The target was a probable nicotinate-nucleotide adenylyltransferase from Lachnospiraceae.

Target sequence: MGGTFNPIHIGHLLLAENAYSAFGLDRILFIPSGCSYMKEQAGILDAKDRLYMTALAISGNPHFEVSDMEIRRPGYTYTCDTLEQLCEQNPDTEYYFLVGADSLFAMESWKNPEIIFQKATVLAAVRDDCGSGPLSGQAEYLRGKYHGNIFLIPSGNVDISSSDIRNRILEGRSIRYLVPEKVREYIEKNGLYLGRPDSSQRGGDSR

Starting minibinder sequence: MSKREELERLAEELVEKKGLKGYEILEVPGFIMVVFKYEKDGVLKEDFISYHSRKLSRDEILEKLIEKVKEKL

Modelled complex:
Amino acid sequence: MGGTFNPIHIGHLLLAENAYSAFGLDRILFIPSGCSYMKEQAGILDAKDRLYMTALAISGNPHFEVSDMEIRRPGYTYTCDTLEQLCEQNPDTEYYFLVGADSLFAMESWKNPEIIFQKATVLAAVRDDCGSGPLSGQAEYLRGKYHGNIFLIPSGNVDISSSDIRNRILEGRSIRYLVPEKVREYIEKNGLYLGRPDSSQRGGDSR
Amino acid sequence: MSKREELERLAEELVEKKGLKGYEILEVPGFIMVVFKYEKDGVLKEDFISYHSRKLSRDEILEKLIEKVKEKL
């Protein structure tokens, strides 16, 4: 499961647990993305905090793991490259790639989408805002074009987003139960997301 | 000397040798991170190393981090 995790939240954890249960997976690997440039020796404060918050969030689940592999990779991070690296390092492992419904519609614009479908079975979460019909049509289209294994996950519809959480923090509103308690405590203790215009919003967000 | 104490000693040595501002060790079950703090152009910045395993013991994870810090010395 890849994502920025800025921050990780209950919606991420529920999706991962549902996929684990529905597909009889052995493990779920959380891979926080690199939000900023990794060429320089300077650490990335957002990367450190996002990785640790992910580790906090999953610490109580024995089949959830975290990797810093995308954070440590120099340059831009592409899903095809991550999957190639995982398959190279673990040739006997079968990979399932968890995506939201929006990503299933956007995947053709990603770098080398053919490699993604070749290296992993794609699991797409069903959300109320997309409906099941259009999503099923997209899945059928991608199966035909890329010869990939694609399944829809009938998951609960929990409307939680990292952007809403960040806005709540700026407004002084509670984020309790939107994130695990230890993640909330870490955010509060370290003053994360308070009033800081983020360079990540300028650096990569086309809004 | 415990593995945690050995890691702390090596982290202190790296901070001194590289002229860093300090370090911090963050732990949860199965995951340990060593954060190094430094200043660049008047701004406090951080870099880190980490290790995660559900299979290794805490001491084995600490040993992995000890090796990583030694490589930086």

All structures and binding effects described here were computed rather than measured.

## Variant 1: positions 27, 46 and 52

Mutating the binder's glutamate 27 to valine, glutamate 46 to glutamine and histidine 52 to tyrosine gave a large predicted loss. Glu27 had made a backbone hydrogen bond to target Tyr52, Glu46 a salt bridge with target Lys48, and His52 had rested against target Glu65 and Val66. Glutamine could not preserve that charge pair, but no reliable complex emerged to identify the cause. The starting sequence remained the working design.

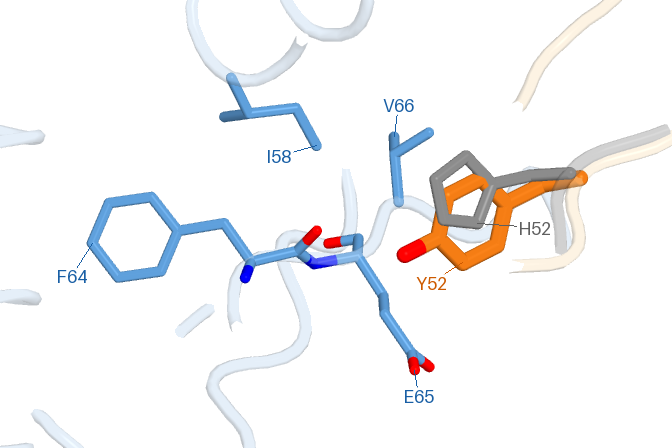
Histidine 52 to tyrosine, overlaid on the earlier pose near target Glu65 and Val66, with the old side chain gray, the new one orange and target residues blue. In every panel, a dashed line is a polar contact in that particular model; a bond that most other predictions lack is treated as absent in the text.

## Variant 2: positions 26, 45 and 54

The mutant combining leucine 26 to valine, lysine 45 to methionine and arginine 54 to leucine was classed as strongly affinity-reducing in the prediction. Its placement was uncertain. Leu26 had touched target Tyr52, while Lys45 had no stable partner. From a loop, Arg54 had hydrogen-bonded to the backbone of target Ile58, Ser59, Asn61 and Phe64, which a leucine side chain cannot do.

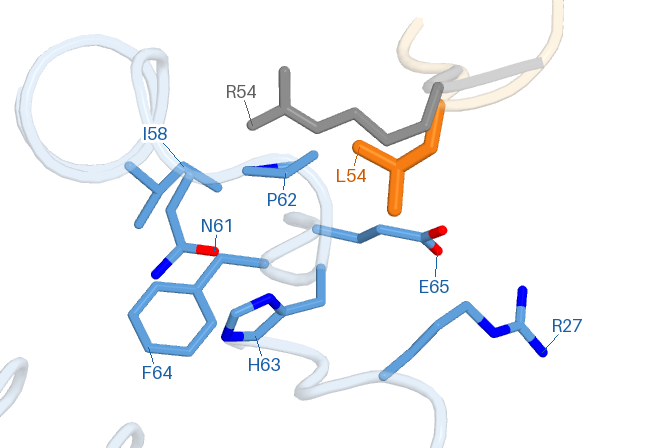
Arginine 54 to leucine, overlaid on the earlier pose near target Ile58, Asn61 and Phe64.

## Variant 3: positions 26 and 31

Introducing leucine 26 to glutamine and phenylalanine 31 to tyrosine sharply lowered predicted affinity and left no dependable pose. Phe31, on the binder's second strand, had lain against target Leu51, Tyr52, Ala55 and Val66. Both mutations brought polar groups to this largely hydrophobic area, perhaps at a cost in desolvation.

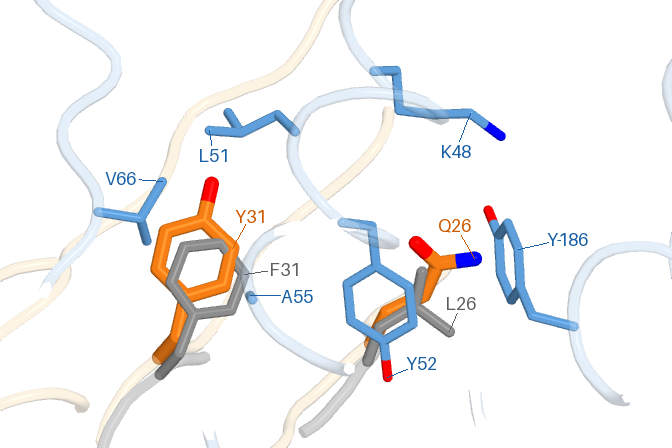
Leucine 26 to glutamine and phenylalanine 31 to tyrosine, with target Leu51, Tyr52, Ala55 and Val66.

## Variant 4: positions 28, 33 and 48

The variant with valine 28 to isoleucine, methionine 33 to glutamine and phenylalanine 48 to proline was predicted to bind far worse than the working design. Ile28 lost contact with target Ser59. Gln33 hydrogen-bonded to the backbone of target Lys48 but abandoned methionine's packing against target Leu51 and Tyr52. Pro48 kept its neighbours and gained a backbone hydrogen bond to target Arg72, although proline, lacking an amide hydrogen, may have strained the binder's third strand.

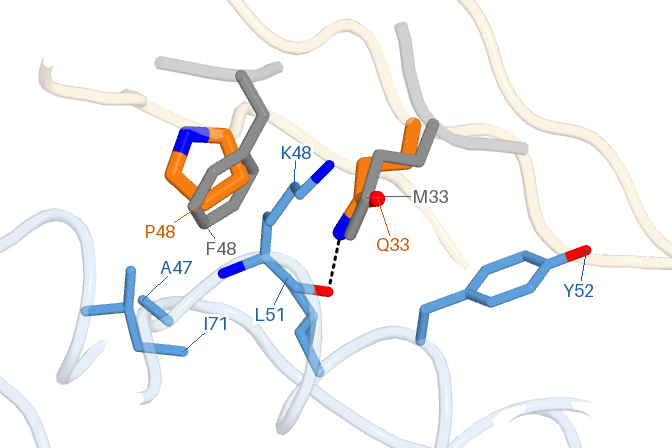
Phenylalanine 48 to proline and methionine 33 to glutamine, with target Lys48, Leu51, Tyr52 and Ile71.

## Variant 5: positions 46, 47 and 50

For glutamate 46 to tyrosine, aspartate 47 to glutamate and serine 50 to threonine, the computed verdict was a large loss. These third-strand mutations removed the charge facing target Lys48 and added a methyl group where Ser50 had hydrogen-bonded to target Asp68. Asp47 had had no lasting contact. Without a trustworthy pose, their effects could not be separated.

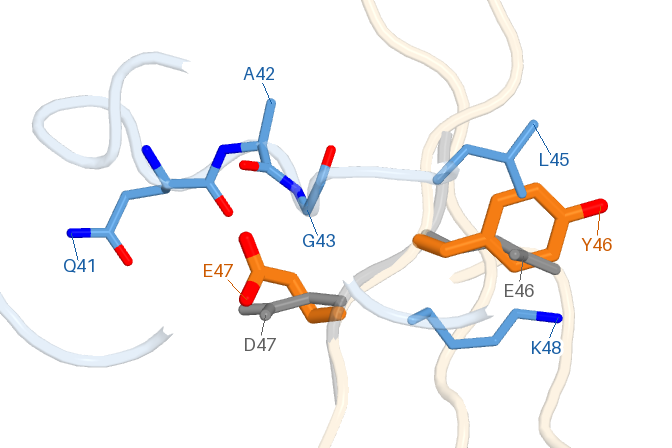
Glutamate 46 to tyrosine and aspartate 47 to glutamate, overlaid on the earlier pose near target Leu45 and Lys48.

## Variant 6: positions 31 and 38

Phenylalanine 31 to tyrosine with tyrosine 38 to alanine was classified as greatly reducing predicted affinity. Tyr31 kept all of phenylalanine's partners, and position 38 made no consistent target contact before or after. Elsewhere, the binder's Glu27, Phe48 and Arg54 lost links to target Tyr52, Ala47 and Ser59, respectively. The contacts explained the loss poorly; a buried hydroxyl or a destabilised binder fold were both possible.

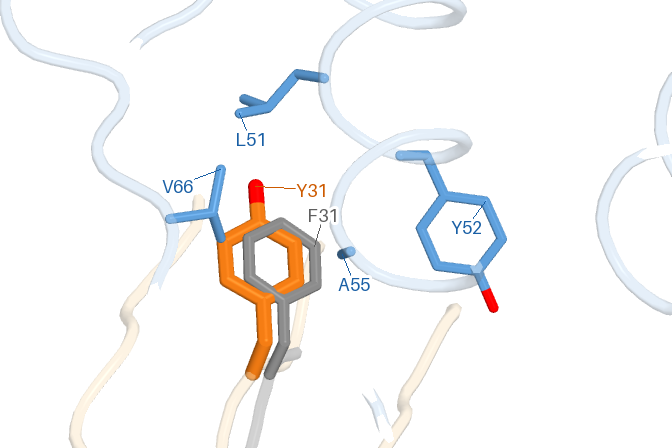
Phenylalanine 31 to tyrosine, with target Leu51, Tyr52, Ala55 and Val66.

## Variant 7: positions 38, 46 and 52

Introducing tyrosine 38 to arginine, glutamate 46 to phenylalanine and histidine 52 to aspartate lowered expected affinity steeply. The model could not place this binder reliably. Phe46 could not form the salt bridge to target Lys48, and Asp52 would have put a negative charge beside target Glu65, plausibly causing repulsion.

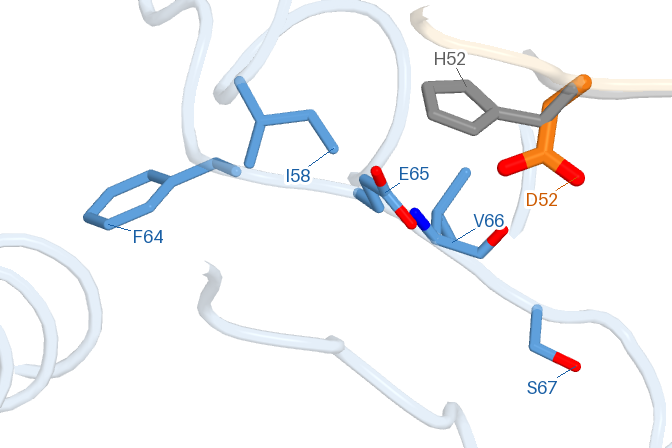
Histidine 52 to aspartate, overlaid on the earlier pose near target Glu65 and Val66.

## Variant 8: positions 33 and 54

With methionine 33 to valine and arginine 54 to aspartate, the binder was predicted to be far weaker than the working design, and its pose was unresolved. Valine may have been too short to reach target Leu51 and Tyr52. Aspartate offered no side-chain donors for the target backbone carbonyls that arginine had engaged.

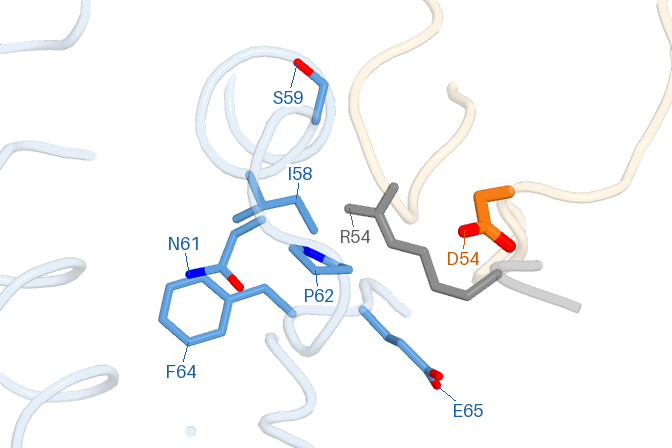
Arginine 54 to aspartate, overlaid on the earlier pose near target Ile58, Asn61 and Glu65.

## Variant 9: positions 26, 46 and 54

The verdict on leucine 26 to phenylalanine, glutamate 46 to tyrosine and arginine 54 to threonine was a large predicted loss. No convincing complex formed in the model. The mutations added bulk beside target Tyr52 and removed the charge facing target Lys48, while threonine probably could not span the target backbone from Ile58 to Phe64.

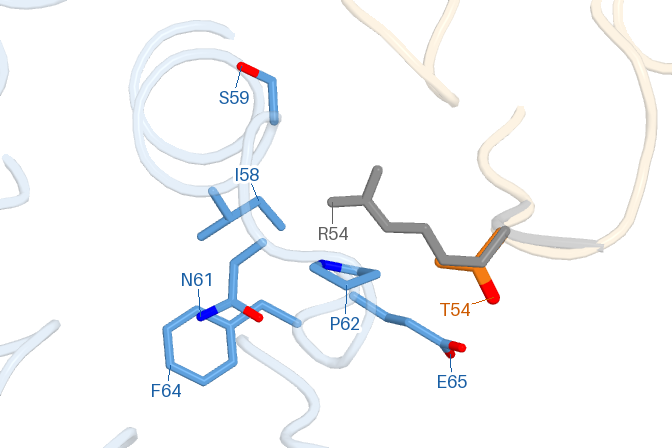
Arginine 54 to threonine, overlaid on the earlier pose near target Ile58, Asn61 and Phe64.

## Variant 10: positions 26 and 31

The mutant carrying leucine 26 to arginine and phenylalanine 31 to isoleucine was computed to be strongly affinity-reducing. Arginine introduced a charge beside target Tyr52, and isoleucine replaced the flat ring covering target Leu51, Ala55 and Val66 with a smaller, branched group. The pose was too uncertain to show which mattered.

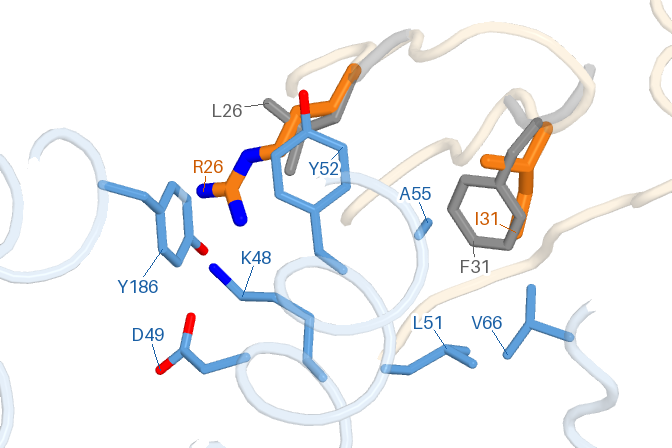
Leucine 26 to arginine and phenylalanine 31 to isoleucine, overlaid on the earlier pose near target Asp49, Leu51 and Tyr52.

## Variant 11: positions 33, 45 and 46

Introducing methionine 33 to glutamate, lysine 45 to tryptophan and glutamate 46 to alanine greatly lowered modelled affinity, again without a reliable pose. Burying a carboxylate against target Leu51 and Tyr52 was probably costly, and alanine could not pair with target Lys48. The working design was still the starting sequence.

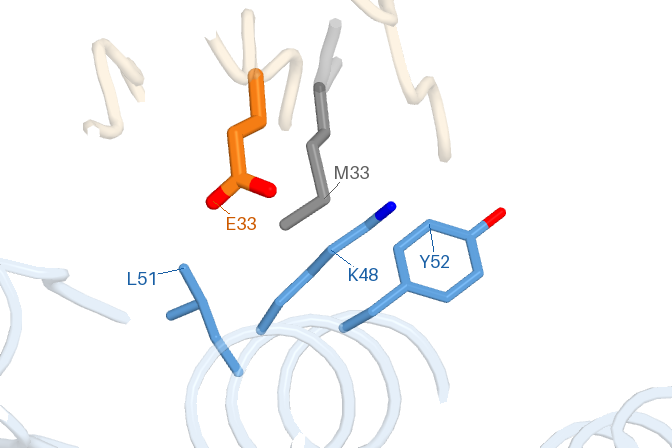
Methionine 33 to glutamate, with target Lys48, Leu51 and Tyr52.

## Variant 12: positions 52 and 54

The variant with histidine 52 to serine and arginine 54 to lysine was predicted to bind better than the working design. Where histidine had only packed, Ser52 hydrogen-bonded to target Glu65 and the backbone of target Val66. Lys54 lost the bond to target Ser59 but kept those to Ile58, Asn61 and Phe64, and its own backbone bonded to target Glu65. Unlike leucine, aspartate or threonine, lysine remained a long, positive donor, which probably suited these carbonyls. Both mutations were carried forward.

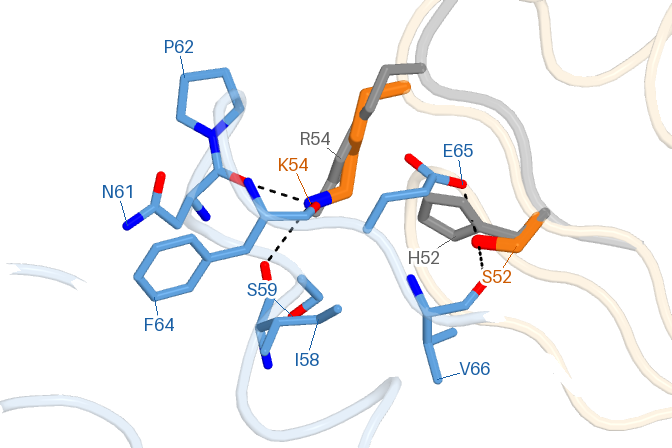
Histidine 52 to serine and arginine 54 to lysine, with target Ile58, Asn61, Phe64, Glu65 and Val66.

## Variant 13: positions 27, 47 and 48

Glutamate 27 to leucine, aspartate 47 to phenylalanine and phenylalanine 48 to leucine together gave a predicted loss. Leu27 preserved the backbone bond to target Tyr52, and Phe47 found no steady partner. Leu48 exchanged contacts with target Ala47 and Ile71 for one with Asp68. Poorer packing or newly exposed hydrophobic surface may have contributed, and the mutations were not retained.

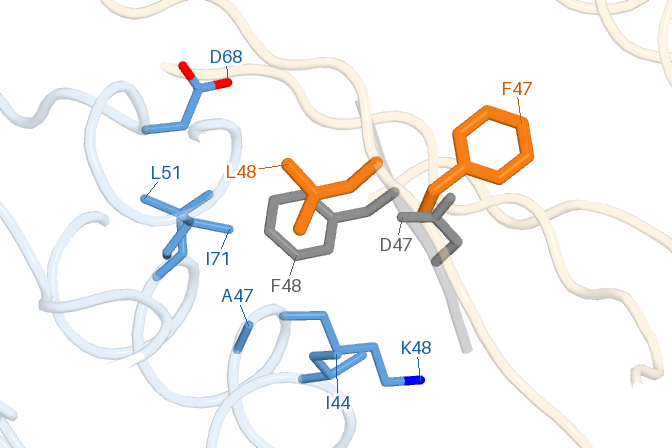
Phenylalanine 48 to leucine and aspartate 47 to phenylalanine, with target Ala47, Leu51, Asp68 and Ile71.

## Variant 14: positions 26, 48 and 72

The mutant combining leucine 26 to arginine, phenylalanine 48 to leucine and lysine 72 to glutamate was classed as affinity-enhancing in the prediction. Arg26 stayed against target Tyr52 and added a salt bridge to target Asp49 and a hydrogen bond to target Tyr186, despite the nearby positive charge of target Lys48. This time Leu48 retained target Ala47 and Ile71, and its backbone bonded to target Arg72. That arginine also gained salt bridges from the binder's Asp47 and from Glu72 on the second helix, although binder Ser52 lost its bond to target Glu65.

Arg26 and Leu48 had each appeared in weaker variants, so their value probably depended on context. All three mutations entered the working design.

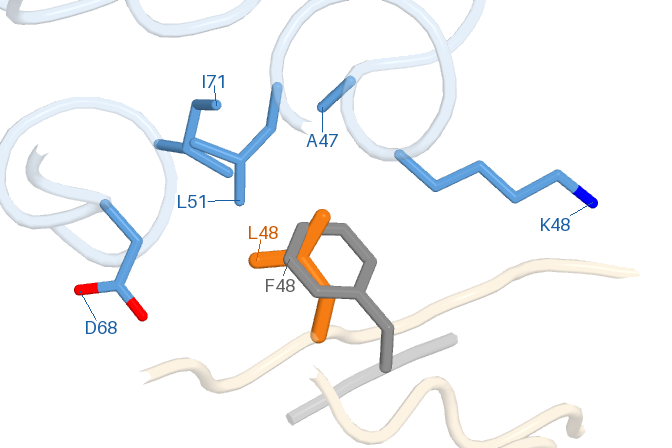
Phenylalanine 48 to leucine, with target Ala47, Lys48, Leu51 and Ile71.

## Variant 15: positions 26, 29 and 49

Introducing arginine 26 to leucine, proline 29 to glutamate and isoleucine 49 to valine left predicted affinity about the same. Leu26 packed against target Lys48 and Tyr52 without arginine's polar bonds, Glu29 only grazed target Ser59, as proline had, and Val49 still touched target Arg72. A new salt bridge from binder Glu24 to target Lys48 may have compensated, but Arg26 appeared dispensable. The working design was unchanged.

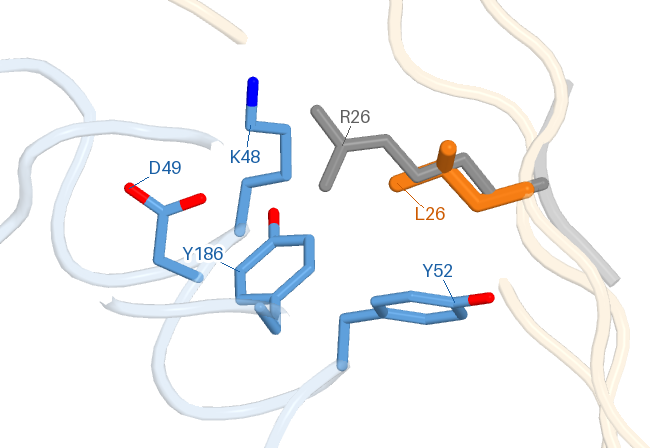
Arginine 26 to leucine, with target Lys48, Asp49, Tyr52 and Tyr186.

## Variant 16: positions 26, 49 and 53

The variant with arginine 26 to phenylalanine, isoleucine 49 to glutamate and serine 53 to asparagine was expected to bind worse than the working design. Phe26 packed much as leucine had, Glu49 added a salt bridge to target Arg72, and position 53 stayed marginal to target Glu65. The binder's Leu48 and Glu72 lost packing against target Ala47 and Arg72, respectively. A third acid may have crowded that arginine, although the contacts did not settle the cause.

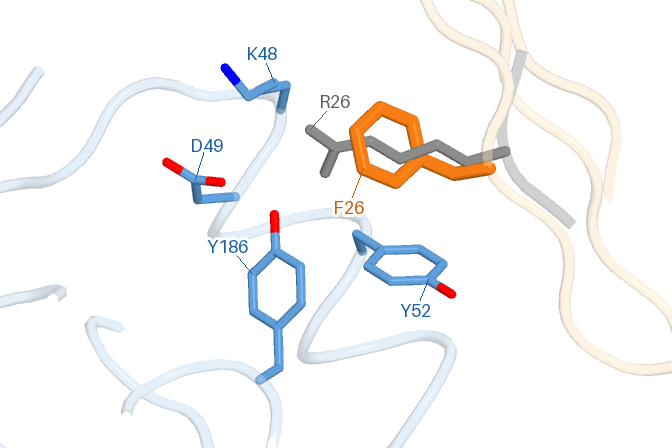
Arginine 26 to phenylalanine, with target Lys48, Asp49, Tyr52 and Tyr186.

## The resulting design

Variant 14 was the best overall, carrying Arg26, Leu48, Ser52, Lys54 and Glu72. Its interface was modelled with confidence, and it was predicted to bind far better than the starting design.

Final sequence: MSKREELERLAEELVEKKGLKGYEIREVPGFIMVVFKYEKDGVLKEDLISYSSKKLSRDEILEKLIEKVKEEL

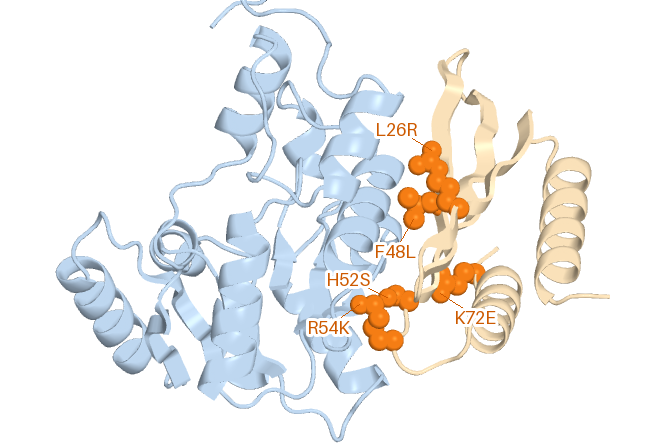
The final complex, with the target pale blue, the binder pale orange and side chains differing from the start as orange spheres.

The predictions favored a hydrophobic centre, with binder Val28, Phe31, Met33 and Leu48 covering the helical face around target Leu51, Tyr52 and Ala55 and reaching Val66 and Ile71. Around it they favored binder acids at 46 for target Lys48 and at 47 and 72 for target Arg72, serines at 50 and 52 for target Asp68 and Val66, and a long cation at 54 for the target backbone from Ile58 to Phe64. Binder position 26 accommodated arginine or leucine.

Since mutations always came in combination, the cautions were inferences. The predictions disfavored replacing binder Phe31 or Met33, placing proline in the third strand, neutralising Glu46, putting tyrosine or aspartate at 52, and leaving position 54 without a long, positively charged side chain.